Substitutions in a minibinder against a cupin domain protein

Our target is a cupin type-2 domain-containing protein.

Here is its sequence: MFGQTFSTLLITTTIPLSFCISLKSPQVRRIDLQRHNISVPGFEAVQVRVDFDGGAFAPKHKHYGEEVIYVLEGALEYELDGQAPVTVQAGGVLFIPAGVPHSARNMRDSLSSELATYIVENDKPLVEPVN

And here is the starting minibinder: NEQREREIKIIGTISWFAQNGMSEIKRKVKDPKLIRRMMKELIKEYEGIGRKLLSKESVEELMEILKEDLEDILNQ

Co-folded model of the target and the binder:
Amino acid sequence: MFGQTFSTLLITTTIPLSFCISLKSPQVRRIDLQRHNISVPGFEAVQVRVDFDGGAFAPKHKHYGEEVIYVLEGALEYELDGQAPVTVQAGGVLFIPAGVPHSARNMRDSLSSELATYIVENDKPLVEPVN
Amino acid sequence: NEQREREIKIIGTISWFAQNGMSEIKRKVKDPKLIRRMMKELIKEYEGIGRKLLSKESVEELMEILKEDLEDILNQ
Repeated sequence: MFGQTFSTLLITTTIPLSFCISLKSPQVRRIDLQRHNISVPGFEAVQVRVDFDGGAFAPKHKHYGEEVIYVLEGALEYELDGQAPVTVQAGGVLFIPAGVPHSARNMRDSLSSELATYIVENDKPLVEPVN
Repeated sequence: NEQREREIKIIGTISWFAQNGMSEIKRKVKDPKLIRRMMKELIKEYEGIGRKLLSKESVEELMEILKEDLEDILNQ
């Protein structure tokens, strides 16, 4: 077995390695829907559909404004700094205050999806990493 | 295995922020001739980060993901 395997060992074991299971990493995909300046100068409304493969996650980040979430399909676990994790099912909603660091994860084996609506400063990045 | 799980997490983190960066470029850059070029430059920066943190095989996987993301965002 030299990096790639398909023989008896492949069949009968938990196959480690560089045995090079070709399963793709779970992805998070963002689909930009719309963006508009709003009646408050310097701010914009942004809507994005976010699709989470089973097991995928959005790492901790923040926004320069509020995020309003509607879960479209499946369920997502959100962790806001200073709060216990909360799971939101399809049809459920979540409000994330401006500047609050948060992460999201699909704990299921199948697709989950959210509609994210941001009300944010238009001269700042929509997504900012947080350690 | 533990190394693969760690690398999946790193790939997911890099791809999340690279996607957001490419979407930002498409959203804010007025000259459409520059958008693809700027996205490719951003991918190259994340490739550099990936090479410091990931095995060769996982960097290749990351690059396939980021190239697919670029085309998906451009086609939105």

Every structure and binding effect we discuss is a computed estimate, still to be confirmed by experiment.

We begin with the starting design as our reference and the substitution E61W. In the binder's third helix, E61 hydrogen bonds to both the backbone and the side chain of target S25. Basically, E61W pushes predicted binding sharply downward. The mutant has no reliable placement on the target, so we can't read its contacts. Presumably the bulky indole cannot stand in for a carboxylate that accepts hydrogen bonds. We keep E61.

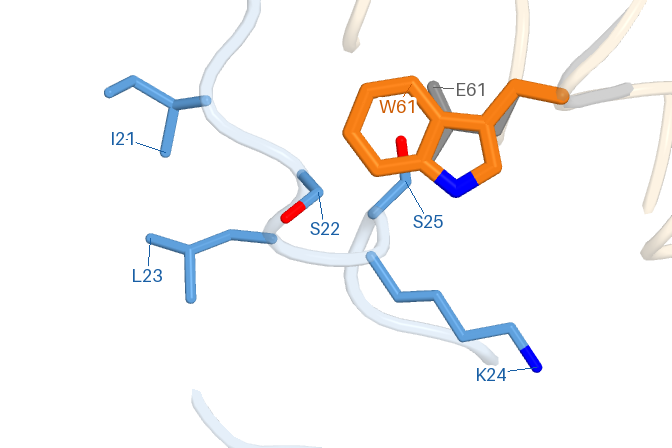
E61W is overlaid on the reference pose near target L23, K24 and S25, with the old side chain gray, the new one orange and target residues blue. Each close-up shows one of several predicted models, with close polar atoms joined by dashes; the text counts only contacts that most of the models share.

Next is I11E, in the binder's first helix, where the isoleucine only grazes target S25. As long as I11E is included, the binder is expected to fall far short of the reference. The glutamate hydrogen bonds to target S25, and binder S15 gains a bond to target Q27, but binder E61 loses one to target S25. The new carboxylate may compete with E61, or the binder's fold may need a hydrophobic residue here. I11 stays.

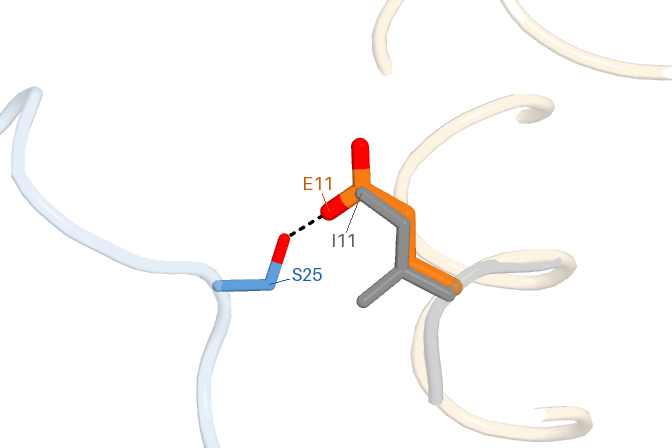
I11E is shown beside target S25.

Now take S23D, farther along that helix. The serine hydrogen bonds to target D32. With S23D in place, the target is predicted to be engaged less well than by the reference. The bond gives way to neighboring negative charges, which probably repel. Binder E24 picks up target P125, but binder K9, F17 and N20 all lose some packing. We keep the serine.

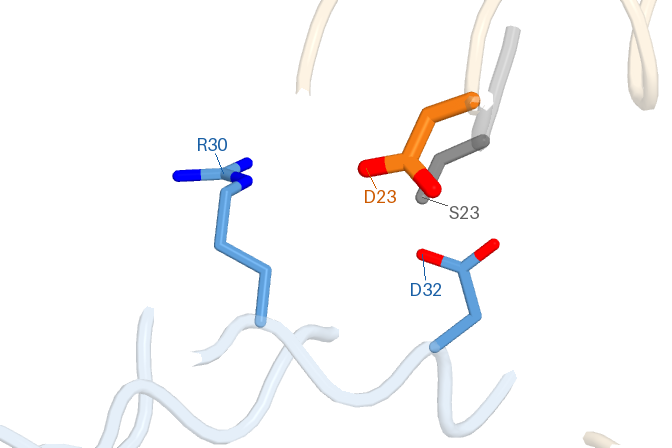
S23D is shown with target R30 and D32.

What about I8V? Binder I8, early in the first helix, rests against target P26. Basically, I8V moves predicted binding almost nowhere. The valine leans on neighboring target S25 instead, which suggests that this loop can accommodate either branched side chain. The reference is unchanged.

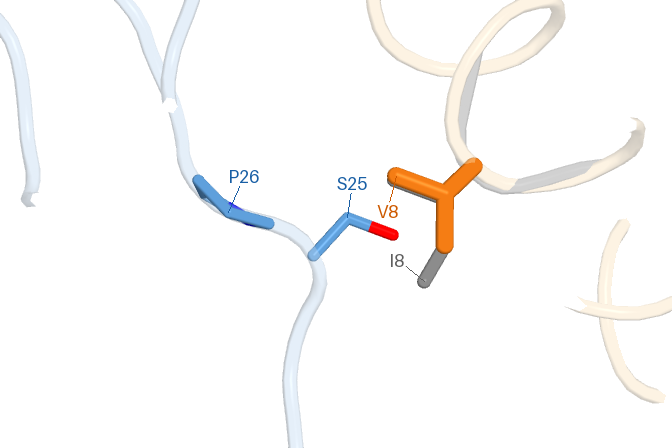
I8V is shown with target S25 and P26.

The next mutant carries K28L. This lysine, late in the binder's first helix, hydrogen bonds to the backbone of target K124. As long as K28L is included, we expect the binder to underperform the reference. Leucine finds no lasting contact, and the salt bridge from binder R27 to target E44 also goes. The likely trouble is that a hydrocarbon side chain has no hydrogen bond to offer this loop. K28 stays.

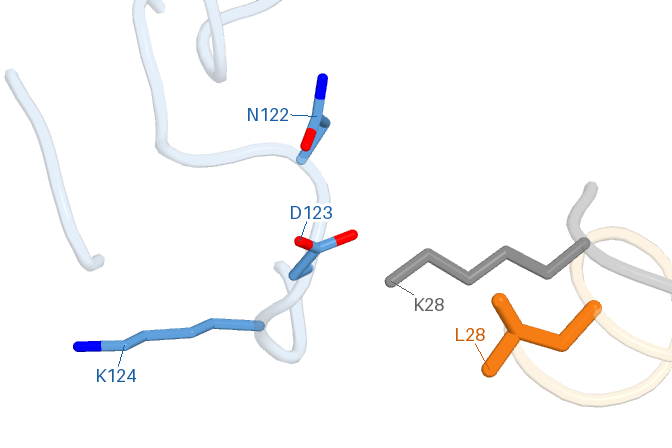
K28L is shown near target N122, D123 and K124.

Now W16F, in the middle of the first helix. The tryptophan lies against target V28, R30, A58, P59 and H61. With W16F in place, the modelled binder engages the target better than the reference does. Phenylalanine gives up target R30 but holds the rest, and binder S15 gains a hydrogen bond to target Q27. The smaller ring may fit this largely nonpolar patch more comfortably, letting the helix settle. This mutant becomes our reference.

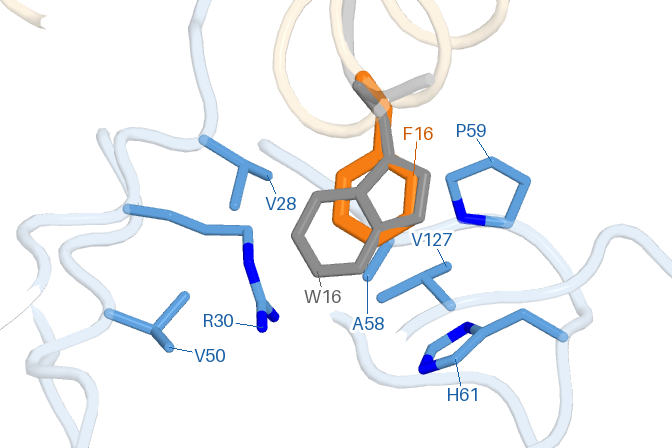
W16F is shown among target V28, R30, A58, P59 and H61.

On that background comes K9Y, also in the first helix, where the lysine lies against target F57. Basically, K9Y pushes predicted binding upward. The tyrosine has the same partner, so the contacts alone don't explain the gain. A reasonable inference is that an aromatic ring suits a phenylalanine better than a flexible, charged chain does. We carry K9Y forward with W16F.

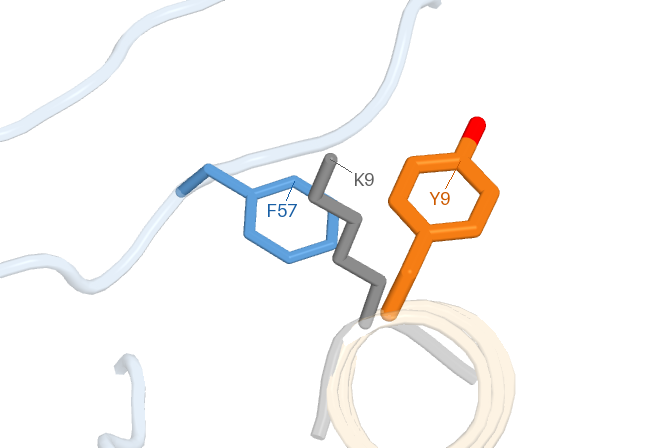
K9Y is shown beside target F57.

Consider Q19N. From the first helix, the glutamine hydrogen bonds to the backbone of target V28 and R30 and touches target R29. As long as Q19N is included, the binder is predicted to track the reference closely. The shorter asparagine only skims that strand, and binder N20 loses its bond to target R30, while binder E24 gains contact with target P125. Perhaps that compensates, or perhaps the lost bonds contribute little. We stay with Q19.

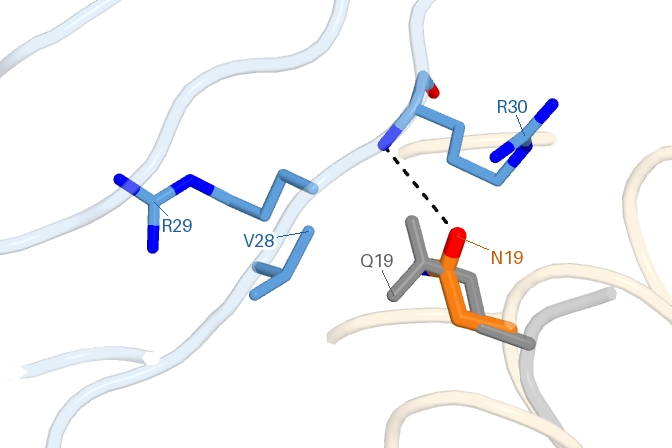
Q19N is shown along target V28, R29 and R30.

Now we turn to F17T. Binder F17, also on the first helix, nestles among target P59, H61, V127 and P129. With F17T in place, computed binding is far weaker than for the reference. No dependable bound arrangement emerges. A small, polar threonine probably cannot cover the surface that the ring spans between these loops. We keep F17.

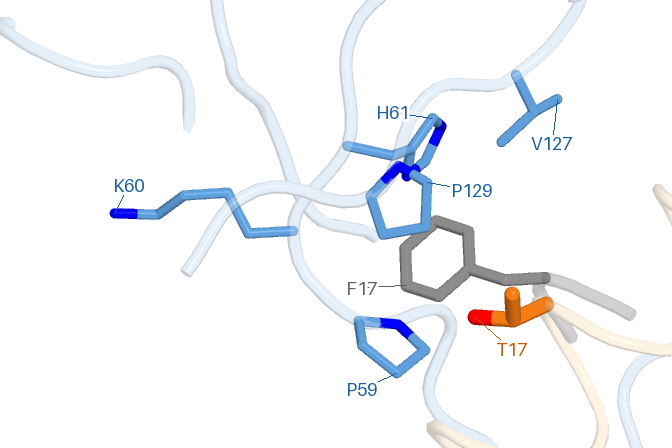
F17T is shown with target P59, K60, H61, V127 and P129.

At the same position, F17Y adds a hydroxyl to the ring lying between those target loops. Basically, F17Y leaves predicted binding about where it is. Tyrosine retains target P59 and P129 and hydrogen bonds to the backbone of target K60, but gives up target H61 and V127. Binder F16 takes over the valine contact, and binder R27 loses its salt bridge. Gains and losses seem to cancel, and the reference keeps phenylalanine.

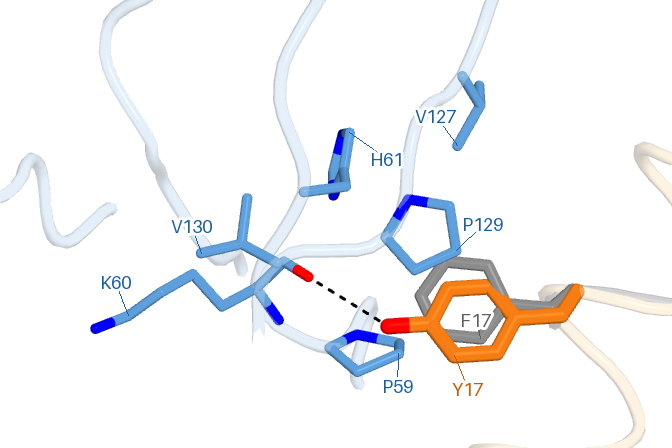
F17Y is shown with target P59, K60, H61, V127, P129 and V130.

Then there is F17L, which swaps the same ring, reaching from target P59 across to P129, for an aliphatic chain. As long as F17L is included, the binder is predicted to trail the reference by a wide margin. Leucine holds only target P129, and binder F16 trades target V28 for V127. Being hydrophobic is apparently not enough here, and we leave this substitution behind.

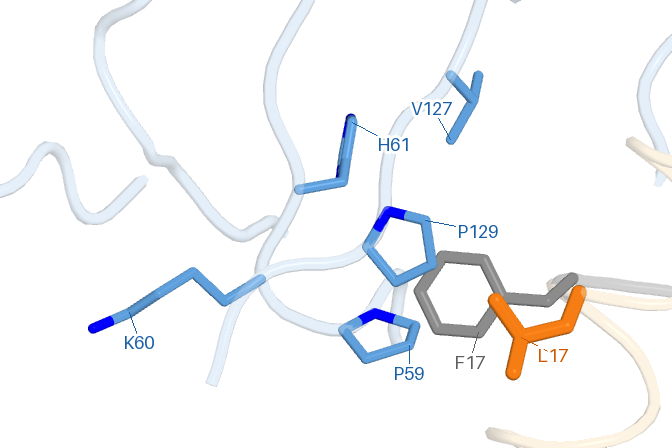
F17L is shown among target P59, H61, V127 and P129.

And F17V? Again we start from the phenylalanine against target P59, H61, V127 and P129. With F17V in place, the target is engaged far less well than by the reference, according to the prediction. Valine reaches only target P129, and binder F16 makes the same trade. Binder S15 also loses its bond to target Q27, and binder R27 its bridge to target E44. The ring's breadth probably helps seat the whole helix. F17 stays.

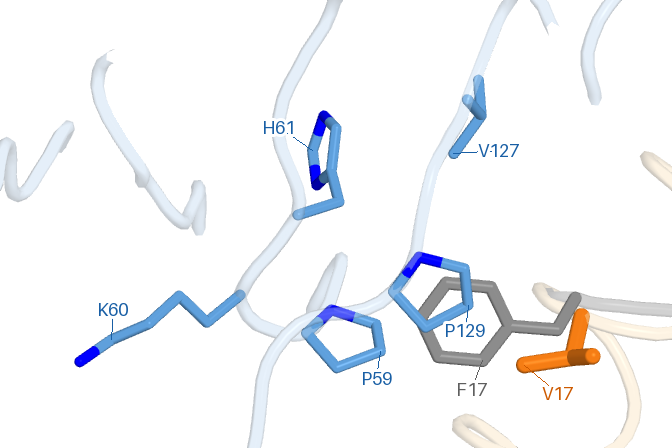
F17V is shown among target P59, H61, V127 and P129.

Back on the third helix, we have E61K. In the current reference, the glutamate hydrogen bonds to target S25 and rests against target K24. Basically, E61K pushes predicted binding downward. The binder shifts on the target, and the lysine merely brushes target L23 and S25. A likely reason is that its ammonium group cannot accept hydrogen bonds as the carboxylate does. We retain E61.

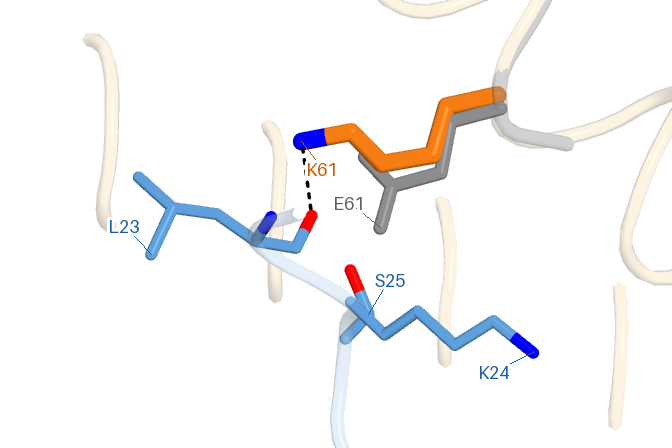
E61K is shown with target L23, K24 and S25.

Next comes R27Y, late in the first helix. The arginine forms a salt bridge with target E44, but also lies against target R35, another positive charge. As long as R27Y is included, the binder is expected to outbind the reference. Tyrosine still lies against target R35, the salt bridge is gone, and binder S23 regains its hydrogen bond to target D32. Keeping the packing while removing the repulsion seems worth more than the bridge. R27Y joins W16F and K9Y in the reference.

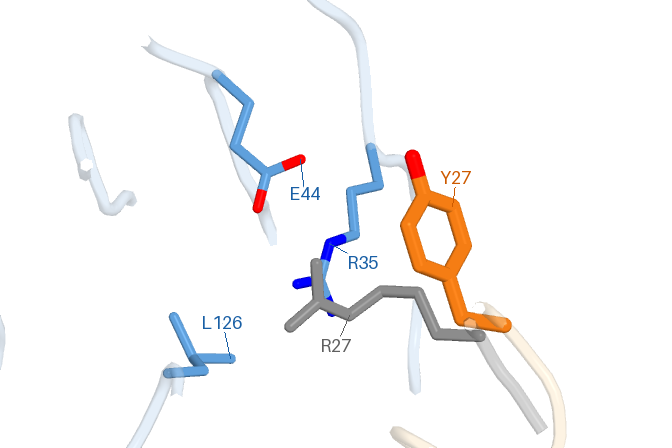
R27Y is shown with target R35, E44 and L126.

Now I11Y, at the first-helix isoleucine that makes only glancing contact with target S25. With I11Y in place, predicted engagement falls far below that of the reference. The mutant can't be placed with any certainty, so contacts give us no explanation. Since glutamate also fares badly here, the isoleucine may support the binder's own packing. We keep it.

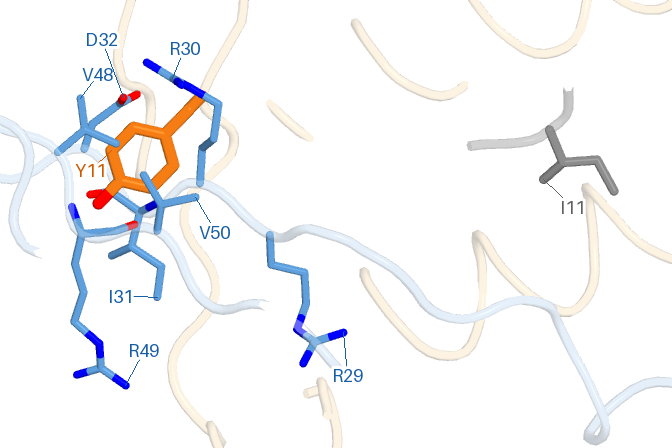
I11Y is overlaid on the reference pose, with target R29 through D32 and V48 through V50 drawn.

Here is F17Y again, now in a binder carrying Y27. The phenylalanine still touches target P59, H61, V127 and P129. Basically, this time F17Y pushes predicted binding steeply downward. There is no trustworthy bound structure to tell us why. The backgrounds differ only by R27Y, so tolerance for the hydroxyl may depend on how the rest of the helix sits, though variability in the predictions could contribute. F17 remains.

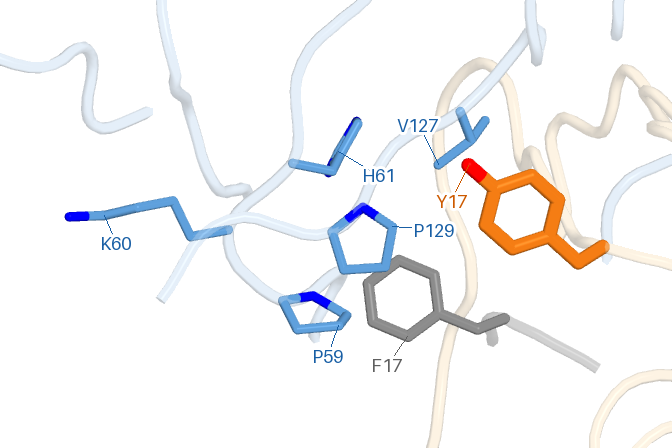
F17Y is overlaid on the reference pose among target P59, K60, H61, V127 and P129.

Take Q19E, at the glutamine that hydrogen bonds to the backbone of target V28 and R30. As long as Q19E is included, we expect the binder to underperform the reference badly. It finds no convincing position on the target. Asparagine loses those bonds at little cost, so the likelier problem is a negative charge facing the strand's carbonyl oxygens. We keep Q19.

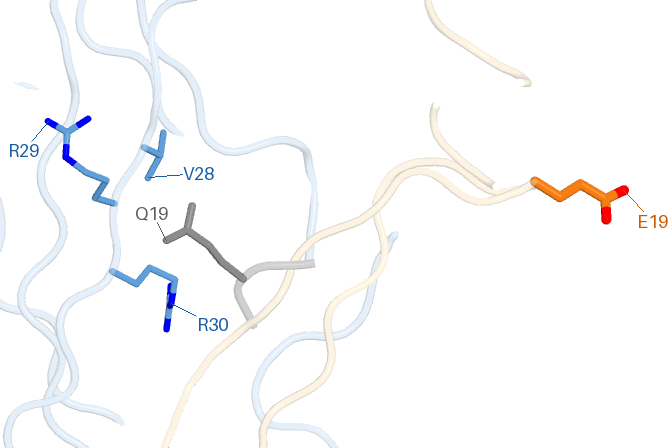
Q19E is overlaid on the reference pose beside target V28, R29 and R30.

Now E61D, which shortens the third-helix side chain that hydrogen bonds to target S25. With E61D in place, the modelled binder engages the target less well than the reference does. Aspartate makes no persistent contact, and binder I8 loses its packing against target S25. The charge is unchanged, so glutamate's reach appears to matter. E61 stays.

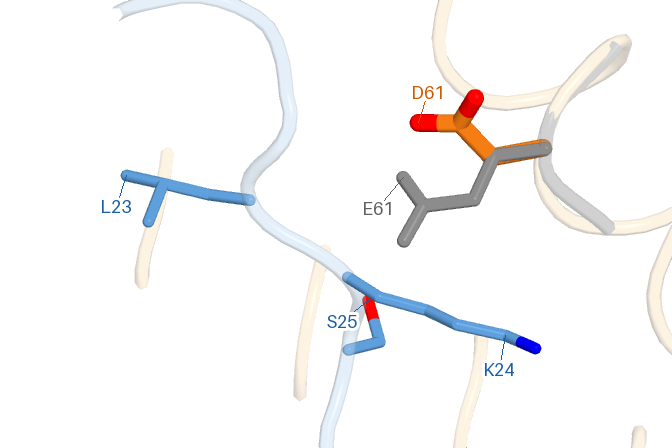
E61D is shown with target L23, K24 and S25.

So the best design overall carries K9Y, W16F and R27Y. It is predicted to bind far better than the starting design, and its interface is modelled with confidence.

Here is its sequence: NEQREREIYIIGTISFFAQNGMSEIKYKVKDPKLIRRMMKELIKEYEGIGRKLLSKESVEELMEILKEDLEDILNQ

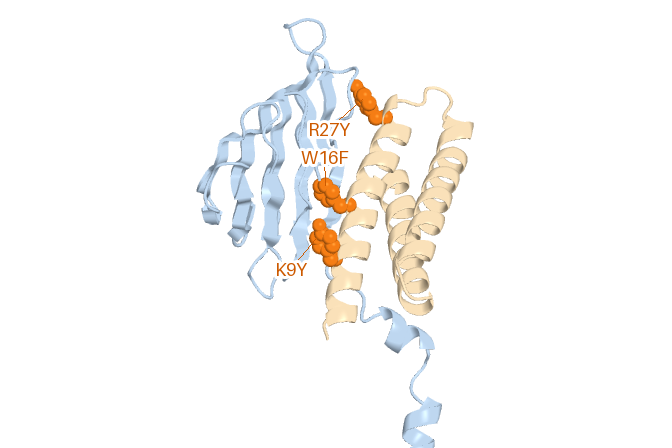
The whole final complex is shown with the target pale blue, the binder pale orange, and the side chains from K9Y, W16F and R27Y as orange spheres.

What, then, does this target want from a binder? At the center, the predictions favor phenylalanines at binder positions 16 and 17, covering target V28, A58, P59, H61, V127 and P129. Tryptophan is less suitable at 16. At 17, smaller side chains are strongly disfavored, and tyrosine is tolerated in only one of the backgrounds tried. On either side, the predictions favor tyrosines over the original positive residues, at binder position 9 against target F57 and at 27 against target R35.

Around that aromatic core, they favor well-matched polar groups on the binder: a neutral amide at 19 beside the target strand, serine at 23 facing target D32, lysine over leucine at 28, and glutamate at 61, long enough to reach target S25. Binder position 8 accepts isoleucine or valine, while 11 is best left as isoleucine, however little of the target it touches. And they argue against acidic residues at binder positions 11, 19 and 23, tyrosine at 11, and a shorter, bulkier or positively charged side chain at 61.